# A nanobody interface on the dehydratase FabZ

FabZ of *Sorangium cellulosum* is a 3-hydroxyacyl-[acyl-carrier-protein] dehydratase, an enzyme of bacterial fatty acid synthesis.

Target sequence: MPERTQAPVTLDIHQILSILPHRYPLVMVDRVTEITANKCIRGYKCVAYNEPWFQGHFPQRPIMPGVLILESLTQLGGILAYASDPFDATSNLMFFLGIDKAKFRHTVTPGDRLDLYAEVLHHRSNVWKLRGEASVDGTLCAEGEMLASIVDREP

Starting nanobody: EVQLVESGGGLVQPGRSLTLSCAASGFTVNDNPMGWYRQAPGKQRELVAAILGGLKKYADSVKGRFTISRDNAKNSIYLQMNSLRPEDTALYYCAATINHPTPKEYWGQGTQVTVSS

Predicted starting complex, target first:
């Protein structure tokens, strides 16, 4: 095989599940393709028709709910938080504290690869403020700023 | 049964290098967070380096001198320690977290590294 000169940091679903507490049906990140600790992260979600929300959102017109696009970005941010401070893997519950500047510019439908980008705007203690962008084929579909807290799973 | 077995510790002079090895069994090293920790006499245990997939993280005190790596075929992780200093003297532990369904930590027995002239 030809030598790859520089492969990006990648995480597959097994590794993502080892970091995030989320499980079916609410795991929203399928692959991580790039990580720069304390700065930014890229990944993607493959959007499939068999996901349970398409049963109701909407009959005859499957569209990924915008709030779940933001959830995908927040989960990606949780992986970035782990990558930035991996000392306590048991502190991986994430709670939304707020969402600002959310915009939904284009619909996301089954068959799309939803490309996800998150970057740190501010981080103090266990609280993270992130900017997120979600795109399909280079077209920005959703964006926003998310404020989240990462806390212990508890004993 | 999960087991972690460290090796490669020893006595070395300042400025020299050592490679620590951790052979794992009972789980796949590539799929689970793993790391090297150390505890010097009279101090708390501290993380030295961590690895998961392509992600690596280092304590500030060892950046540029230590390198963590993984060999999936041998189900092992390594710590290359270069430019060793007396303050690197410690008992070094390999550790893994297996997060399914609840997180549980596993630790090796430790391997002693002593940096002295």
């Amino acid at each position: 095989m030809p030598e790859r000169t520089q492969a990006p940091v990648t995480l597959d679903i097994h590794q993502i599940l080892s970091i995030l507490p989320h499980r079916y049906p609410l795991v929203m990140v399928d692959r991580v393709t790039e990580i720069t600790a304390n700065k930014c992260i890229r990944g993607y979600k493959c959007v499939a028709y068999n996901e349970p929300w398409f049963q109701g959102h909407f009959p005859q017109r499957p569209i990924m709910p915008g709030v779940l696009i933001l959830e995908s970005l927040t989960q990606l941010g949780g992986i970035l938080a782990y990558a930035s401070d991996p000392f306590d893997a048991t502190s991986n519950l994430m709670f939304f504290l707020g969402i600002d500047k959310a915009k939904f510019r284009h619909t996301v439908t089954p068959g799309d690869r939803l490309d996800l980008y998150a970057e740190v705007l501010h981080h103090r203690s266990n609280v993270w403020k992130l900017r997120g962008e979600a795109s399909v084929d280079g077209t920005l579909c959703a964006e926003g700023e998310m404020l989240a807290s990462i806390v212990d799973r508890e004993p | 049964e999960v087991q972690l077995v460290e090796s490669g510790g020893g006595l070395v002079q300042p400025g020299r290098s050592l490679t620590l090895s951790c052979a794992a069994s009972g789980f796949t090293v590539n799929d689970n967070p793993m790391g090297w920790y150390r505890q010097a006499p009279g101090k708390q245990r501290e993380l030295v380096a961590a690895i998961l997939g392509g992600l690596k993280k280092y304590a500030d005190s060892v950046k540029g001198r230590f390198t963590i790596s993984r060999d999936n075929a041998k189900n092992s992780i390594y710590l290359q320690m270069n430019s060793l200093r007396p303050e690197d003297t410690a008992l070094y532990y390999c550790a893994a977290t297996i997060n399914h369904p609840t997180p549980k930590e596993y630790w090796g027995q430790g391997t002693q590294v002593t940096v002295s002239s």

The site on FabZ includes a helical stretch from His14 to Ile19, the following loop with Arg23, and a largely hydrophobic patch around Tyr82, Ala83, Pro86 and Phe87. The nanobody meets it mainly through its three binding loops, CDR1, CDR2 and CDR3. Numbering runs sequentially along each chain and follows no antibody scheme.

Every structure and effect on binding here is a prediction model's presumably reasonable guess, and none has been measured. Each trial mutates the parent sequence, the best design so far, and is compared with it.

## The margins of the binding loops

Trial 1 puts tryptophan in place of Thr97 and glutamate in place of Pro103, both in CDR3, and the modelled interaction gets weaker. Thr97 has no lasting contact, while Pro103 only grazes FabZ's Thr90 and Arg153. The variant cannot be placed reliably, so contacts offer no explanation, though either mutation might reshape the loop.

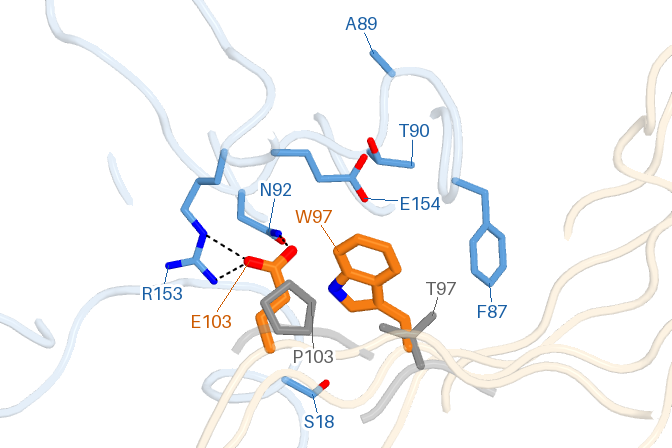
Tryptophan in place of Thr97 and glutamate in place of Pro103, with old side chains gray, new ones orange and FabZ residues, including Thr90 and Arg153, blue. Each close-up shows one of several predicted models, with close polar atoms joined by dashes; a bond that most other predictions lack is treated as absent in the text.

With threonine in place of Asn32 and tyrosine in place of Pro33 in CDR1, trial 2 underperforms in silico. Of the original pair, only Pro33 steadily reaches FabZ, lightly touching Ser18 and Tyr82. The new arrangement is uncertain, and there may be too little room for an aromatic ring.

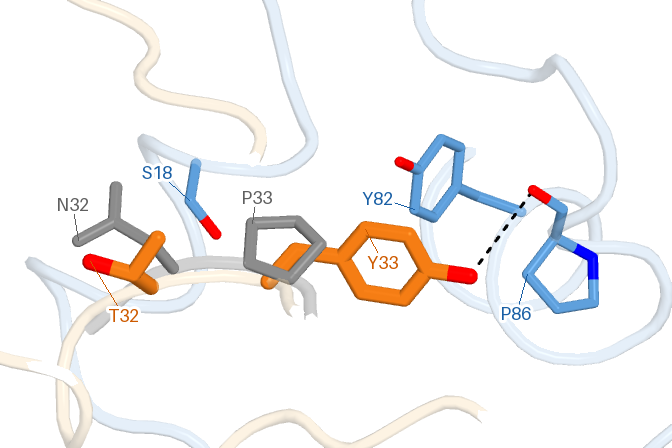
Threonine in place of Asn32 and tyrosine in place of Pro33, with FabZ's Ser18, Tyr82 and Pro86.

Trial 3, tryptophan in place of Gly54 and valine in place of Lys57 in CDR2, scores below the parent sequence. Gly54 skims FabZ's Thr10 and Leu11, while Lys57 lies against its Pro86 and hydrogen-bonds to its Ser84 backbone. Valine's side chain cannot make that bond, and tryptophan lacks glycine's flexibility. Either loss could matter, but no dependable complex emerges.

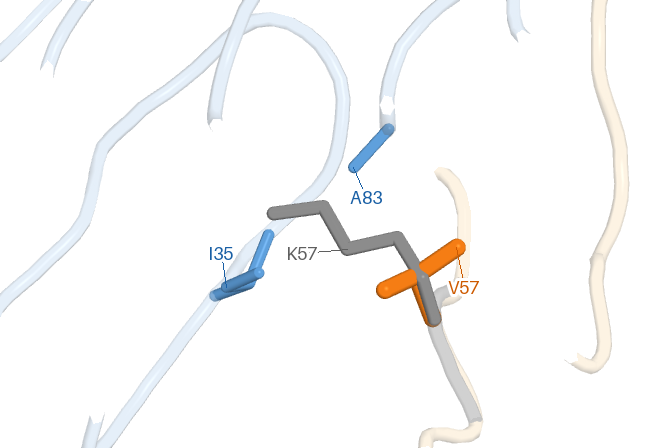
Valine in place of Lys57, with the old binder overlaid on the new pose and FabZ's Ile35 and Ala83 drawn.

## The His14 helix and the Phe87 patch

In trial 4, tyrosine in place of Asp31 in CDR1 is predicted to stabilize the complex. The aspartate rests against FabZ's His14 but sits near its negatively charged Asp12. Tyrosine keeps the histidine contact without the charge, so relief of repulsion is a plausible cause. Packing against FabZ's Phe87 also passes from framework Leu47 to CDR2's Leu52 and Lys57. Tyr31 is carried forward.

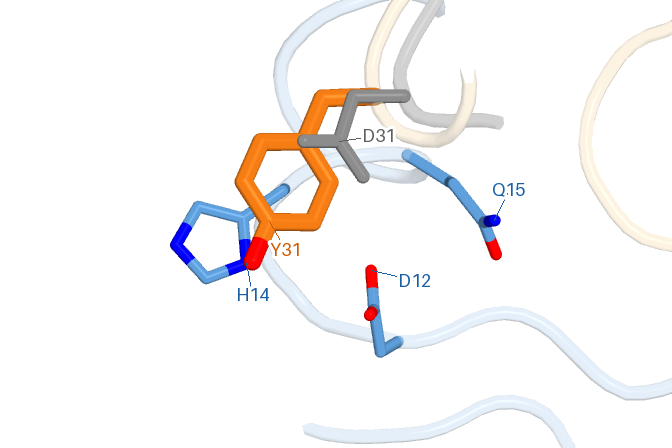
Tyrosine in place of Asp31, with FabZ's Asp12, His14 and Gln15.

Trial 5 introduces methionine in place of Ala50 and leucine in place of Gly53, and the design is far less likely to bind, by the model. In the parent's CDR2, Ala50 touches FabZ's Phe87 and Gly53 just reaches its Gln15. These small residues may permit a close approach that larger ones block, although the variant's position is unresolved.

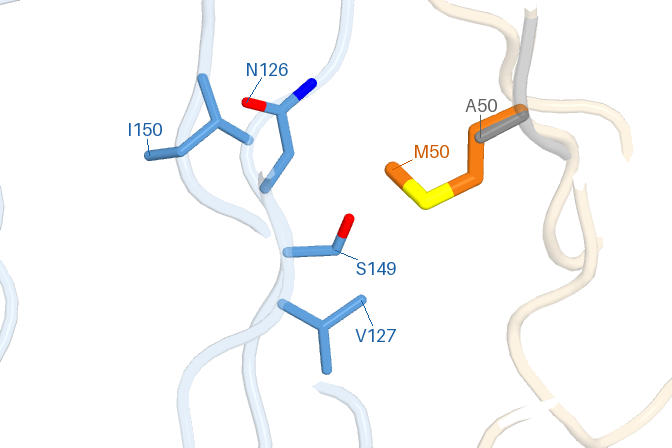
Methionine in place of Ala50, with the old binder overlaid on the new pose and FabZ's Asn126, Val127, Ser149 and Ile150 drawn.

Histidine in place of Ala50 and valine in place of Leu55 leave trial 6 scoring far below the parent sequence. Leu55 normally nestles among FabZ's Val9, Leu11, Tyr82 and Ala83, which the shorter valine may struggle to reach. No trustworthy structure confirms this. Both trials that enlarge position 50 fare badly, suggesting crowding near FabZ's Phe87, but neither isolates that mutation.

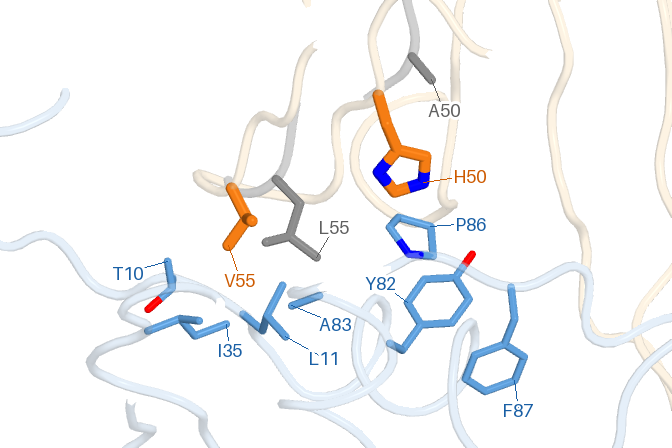
Histidine in place of Ala50 and valine in place of Leu55, with FabZ's Leu11, Tyr82, Ala83 and Phe87.

Trial 7 gives CDR1 leucine in place of Tyr31 and tryptophan in place of Pro33, and the modelled interaction gets much weaker. The original residues lean on FabZ's His14 and Phe87, respectively, and the model finds no convincing placement for their replacements. Bulk at position 33 is again a suspect, though losing the tyrosine could contribute.

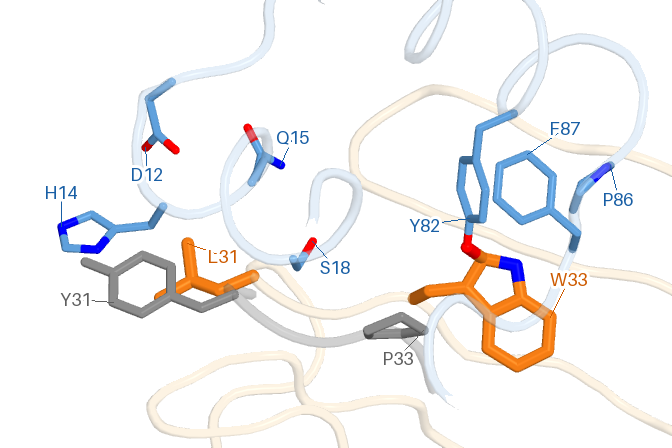
Leucine in place of Tyr31 and tryptophan in place of Pro33, with FabZ's His14, Ser18 and Phe87.

Trial 8, with leucine in place of Asn30 in CDR1 and glutamate in place of Pro101 in CDR3, scores about level with the parent sequence. Leucine gives up the side-chain hydrogen bond to FabZ's Gln15 but keeps the backbone one, so the former may be dispensable. Glutamate, like proline, merely brushes FabZ's Arg153 and forms no salt bridge. Neither mutation is kept.

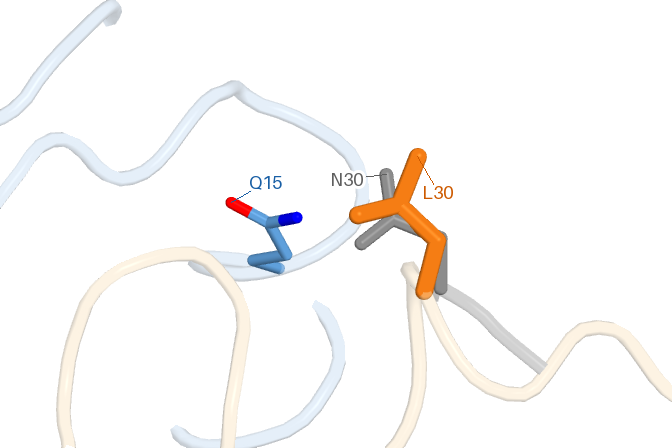
Leucine in place of Asn30, with FabZ's Gln15.

## CDR3 by the target's arginines, CDR2 by Tyr82

In trial 9, tyrosine in place of Pro101 and valine in place of Thr102 leave the modelled interaction essentially unchanged. Tyr101 turns a glancing contact with FabZ's Arg153 into a backbone hydrogen bond, and Val102 just reaches the same residue. The binder's Asn99 also regains bonds to FabZ's Ser18 and Arg23. The contacts do not explain why these additions bring no benefit, and the parent stands.

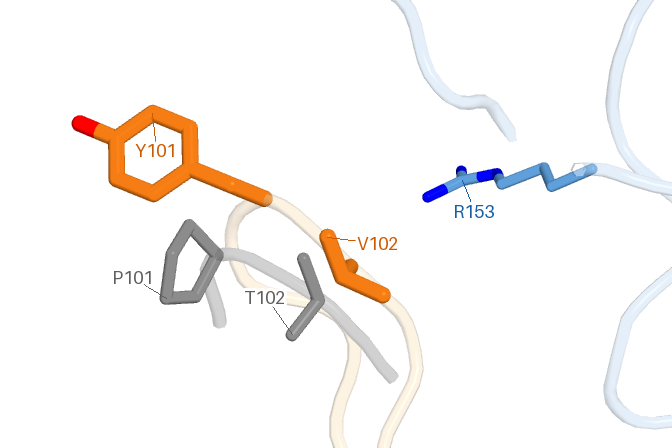
Tyrosine in place of Pro101 and valine in place of Thr102, with FabZ's Arg153.

Trial 10 tests isoleucine in place of Leu55, which performs about as well as the parent in silico. This equally hydrophobic isomer still meets FabZ's Leu11, Tyr82 and Ala83, and trades Val9 for Ile35. The nanobody shifts, taking its Pro33, Ala50 and Leu52 off FabZ's Phe87 while making contacts elsewhere. Gains and losses may cancel, and leucine stays.

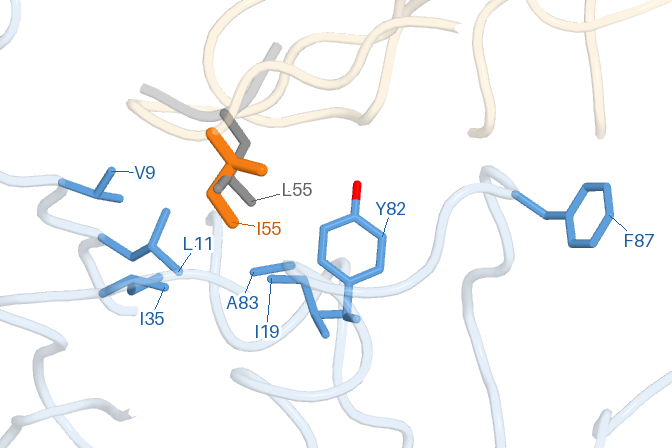
Isoleucine in place of Leu55, with FabZ's Val9, Leu11, Ile35, Tyr82 and Ala83.

Arginine in place of Asn99, the CDR3 mutation of trial 11, is predicted to destabilize the complex. The parent's asparagine makes only faint contacts, whereas arginine hydrogen-bonds to FabZ's Ser91 and to its Ser18 and Ile19 backbone. However, it brings positive charge near FabZ's Arg23 and Arg153, and the binder's Lys57 loses a salt bridge to FabZ's Asp85. These costs appear to outweigh the new bonds.

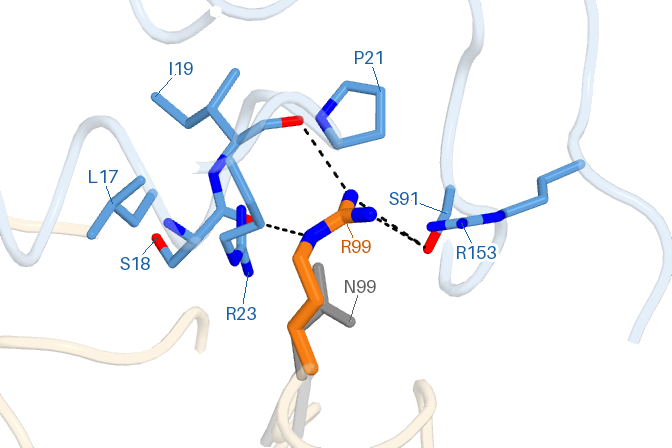
Arginine in place of Asn99, with FabZ's Ser18, Ile19, Arg23, Ser91 and Arg153.

Trial 12 pairs arginine in place of Asn99 with aspartate in place of His100, and the modelled interaction gets stronger. Arg99 again bonds to the backbone of FabZ's Ser18 and Ile19, but now lies along both residues and Leu20. Its own backbone bonds to FabZ's Arg23, although its charge remains near Arg153.

Because the aspartate is the only difference from trial 11, it accounts for the reversal. His100 has no steady contact and Asp100 only grazes FabZ's Arg23, but a negative charge may make this basic neighborhood more tolerant of arginine. Aspartate alone is untested, and both mutations enter the parent sequence.

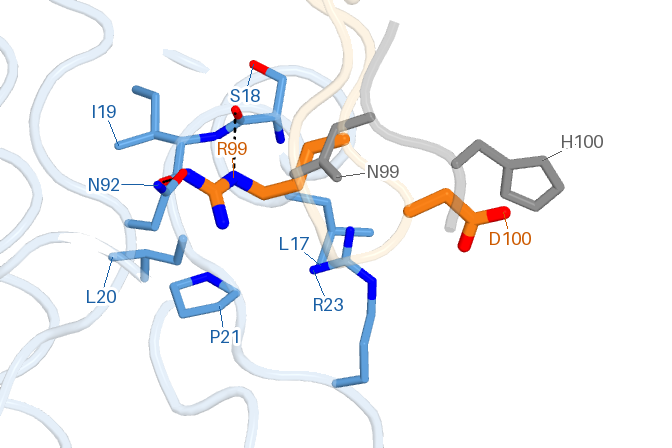
Arginine in place of Asn99 and aspartate in place of His100, with FabZ's Ser18, Ile19, Leu20 and Arg23.

With isoleucine in place of Leu55 and arginine in place of Lys104, trial 13 is about as likely to bind as its parent, by the model. Isoleucine adds contacts with FabZ's Leu11 and Ile35, but the binder's Pro33, Ala50 and Leu52 again part from Phe87 of the target, possibly an even exchange. CDR3 position 104 has no steady partner either way. The pair is not retained.

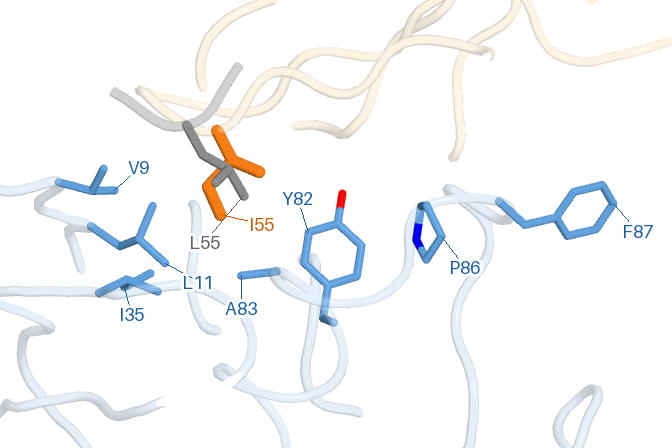
Isoleucine in place of Leu55, with FabZ's Leu11, Ile35, Tyr82, Ala83 and Phe87.

Trial 14, aspartate in place of Pro101, scores below the parent sequence. Here the proline sits against FabZ's Pro21 and Arg23. Aspartate swaps that packing for a backbone hydrogen bond to FabZ's Arg153, while the binder's Arg99 ends up close to the charge of target Arg23. Proline seemed replaceable in trials 8 and 9, when it hardly met the target, so its value may depend on the remodelled CDR3.

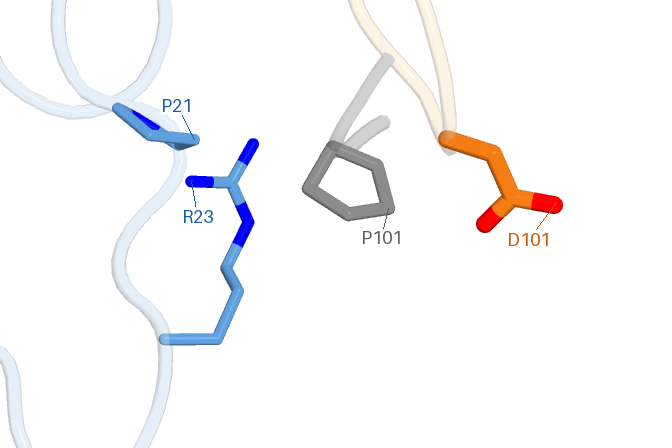
Aspartate in place of Pro101, with FabZ's Pro21 and Arg23.

## The surfaces around Ala83 and Gln15

Trial 15 combines isoleucine in place of Leu55 with isoleucine in place of Lys56 in CDR2, and it outperforms the parent sequence in silico. Where leucine meets FabZ's Tyr82 and Ala83, Ile55 also reaches its Leu11, Pro86 and Phe87, and the binder's other Phe87 contacts survive. Ile56 lightly touches that ring, whereas lysine had no lasting contact. Since Ile55 made little difference in earlier trials, its neighbor may help seat the loop. Both are carried forward.

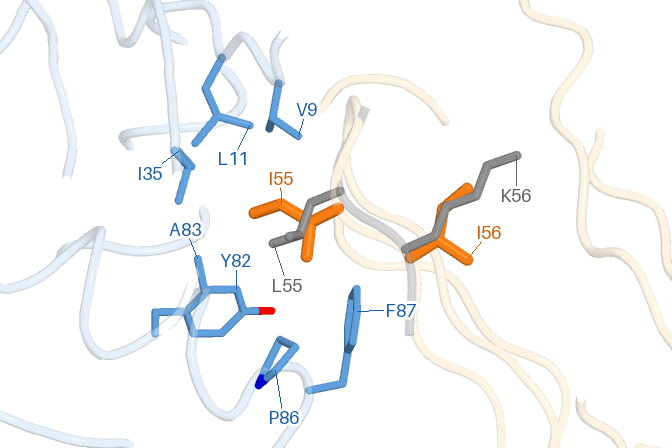
Isoleucines in place of Leu55 and Lys56, with FabZ's Leu11, Tyr82, Ala83, Pro86 and Phe87.

In trial 16, threonine in place of Asn30 and glutamine in place of Tyr31 weaken the modelled interaction. Threonine keeps only the backbone bond to FabZ's Gln15. Glutamine still meets FabZ's His14, but the backbone bond that Tyr31 now makes to target Ser18 disappears. Trial 8 tolerated a similar loss at position 30, which points tentatively to the missing tyrosine. The parent is retained.

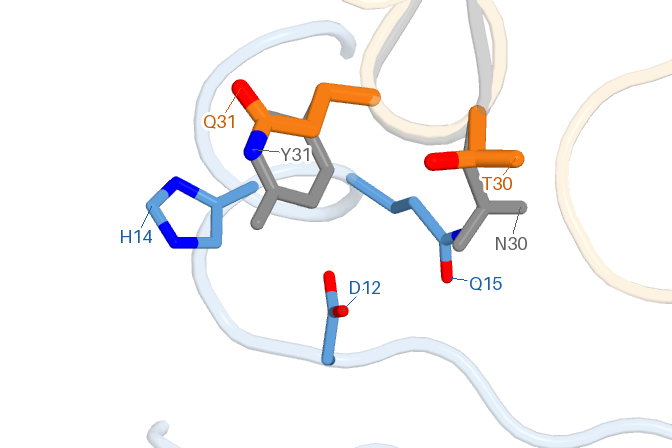
Threonine in place of Asn30 and glutamine in place of Tyr31, with FabZ's Asp12, His14 and Gln15.

## The interface as a whole

The best design is that of trial 15, carrying Tyr31, Ile55, Ile56, Arg99 and Asp100. It scores far above the starting nanobody, and its interface is predicted with confidence.

Final sequence: EVQLVESGGGLVQPGRSLTLSCAASGFTVNYNPMGWYRQAPGKQRELVAAILGGIIKYADSVKGRFTISRDNAKNSIYLQMNSLRPEDTALYYCAATIRDPTPKEYWGQGTQVTVSS

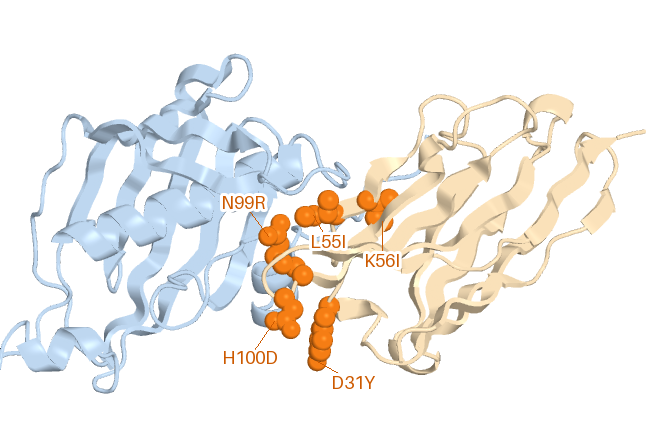
The final complex, with FabZ pale blue, the nanobody pale orange and side chains that differ from the start as orange spheres.

Along FabZ's His14 helix, the predictions favor an uncharged aromatic residue at binder position 31 and a backbone bond from position 30 to target Gln15. Around FabZ's Phe87, they favor the binder's compact Pro33 and Ala50, hydrophobic Leu52, paired isoleucines at 55 and 56, and Lys57 bridging to target Asp85. In CDR3, they favor Arg99 against the end of the helix, accompanied by acidic Asp100 and by Pro101.

They disfavor arginine at 99 without its acidic neighbor, aspartate at 31, and aspartate at 101 in the remodelled loop. Larger side chains at 33 and 50 also look unfavorable, although that evidence comes only from paired mutations.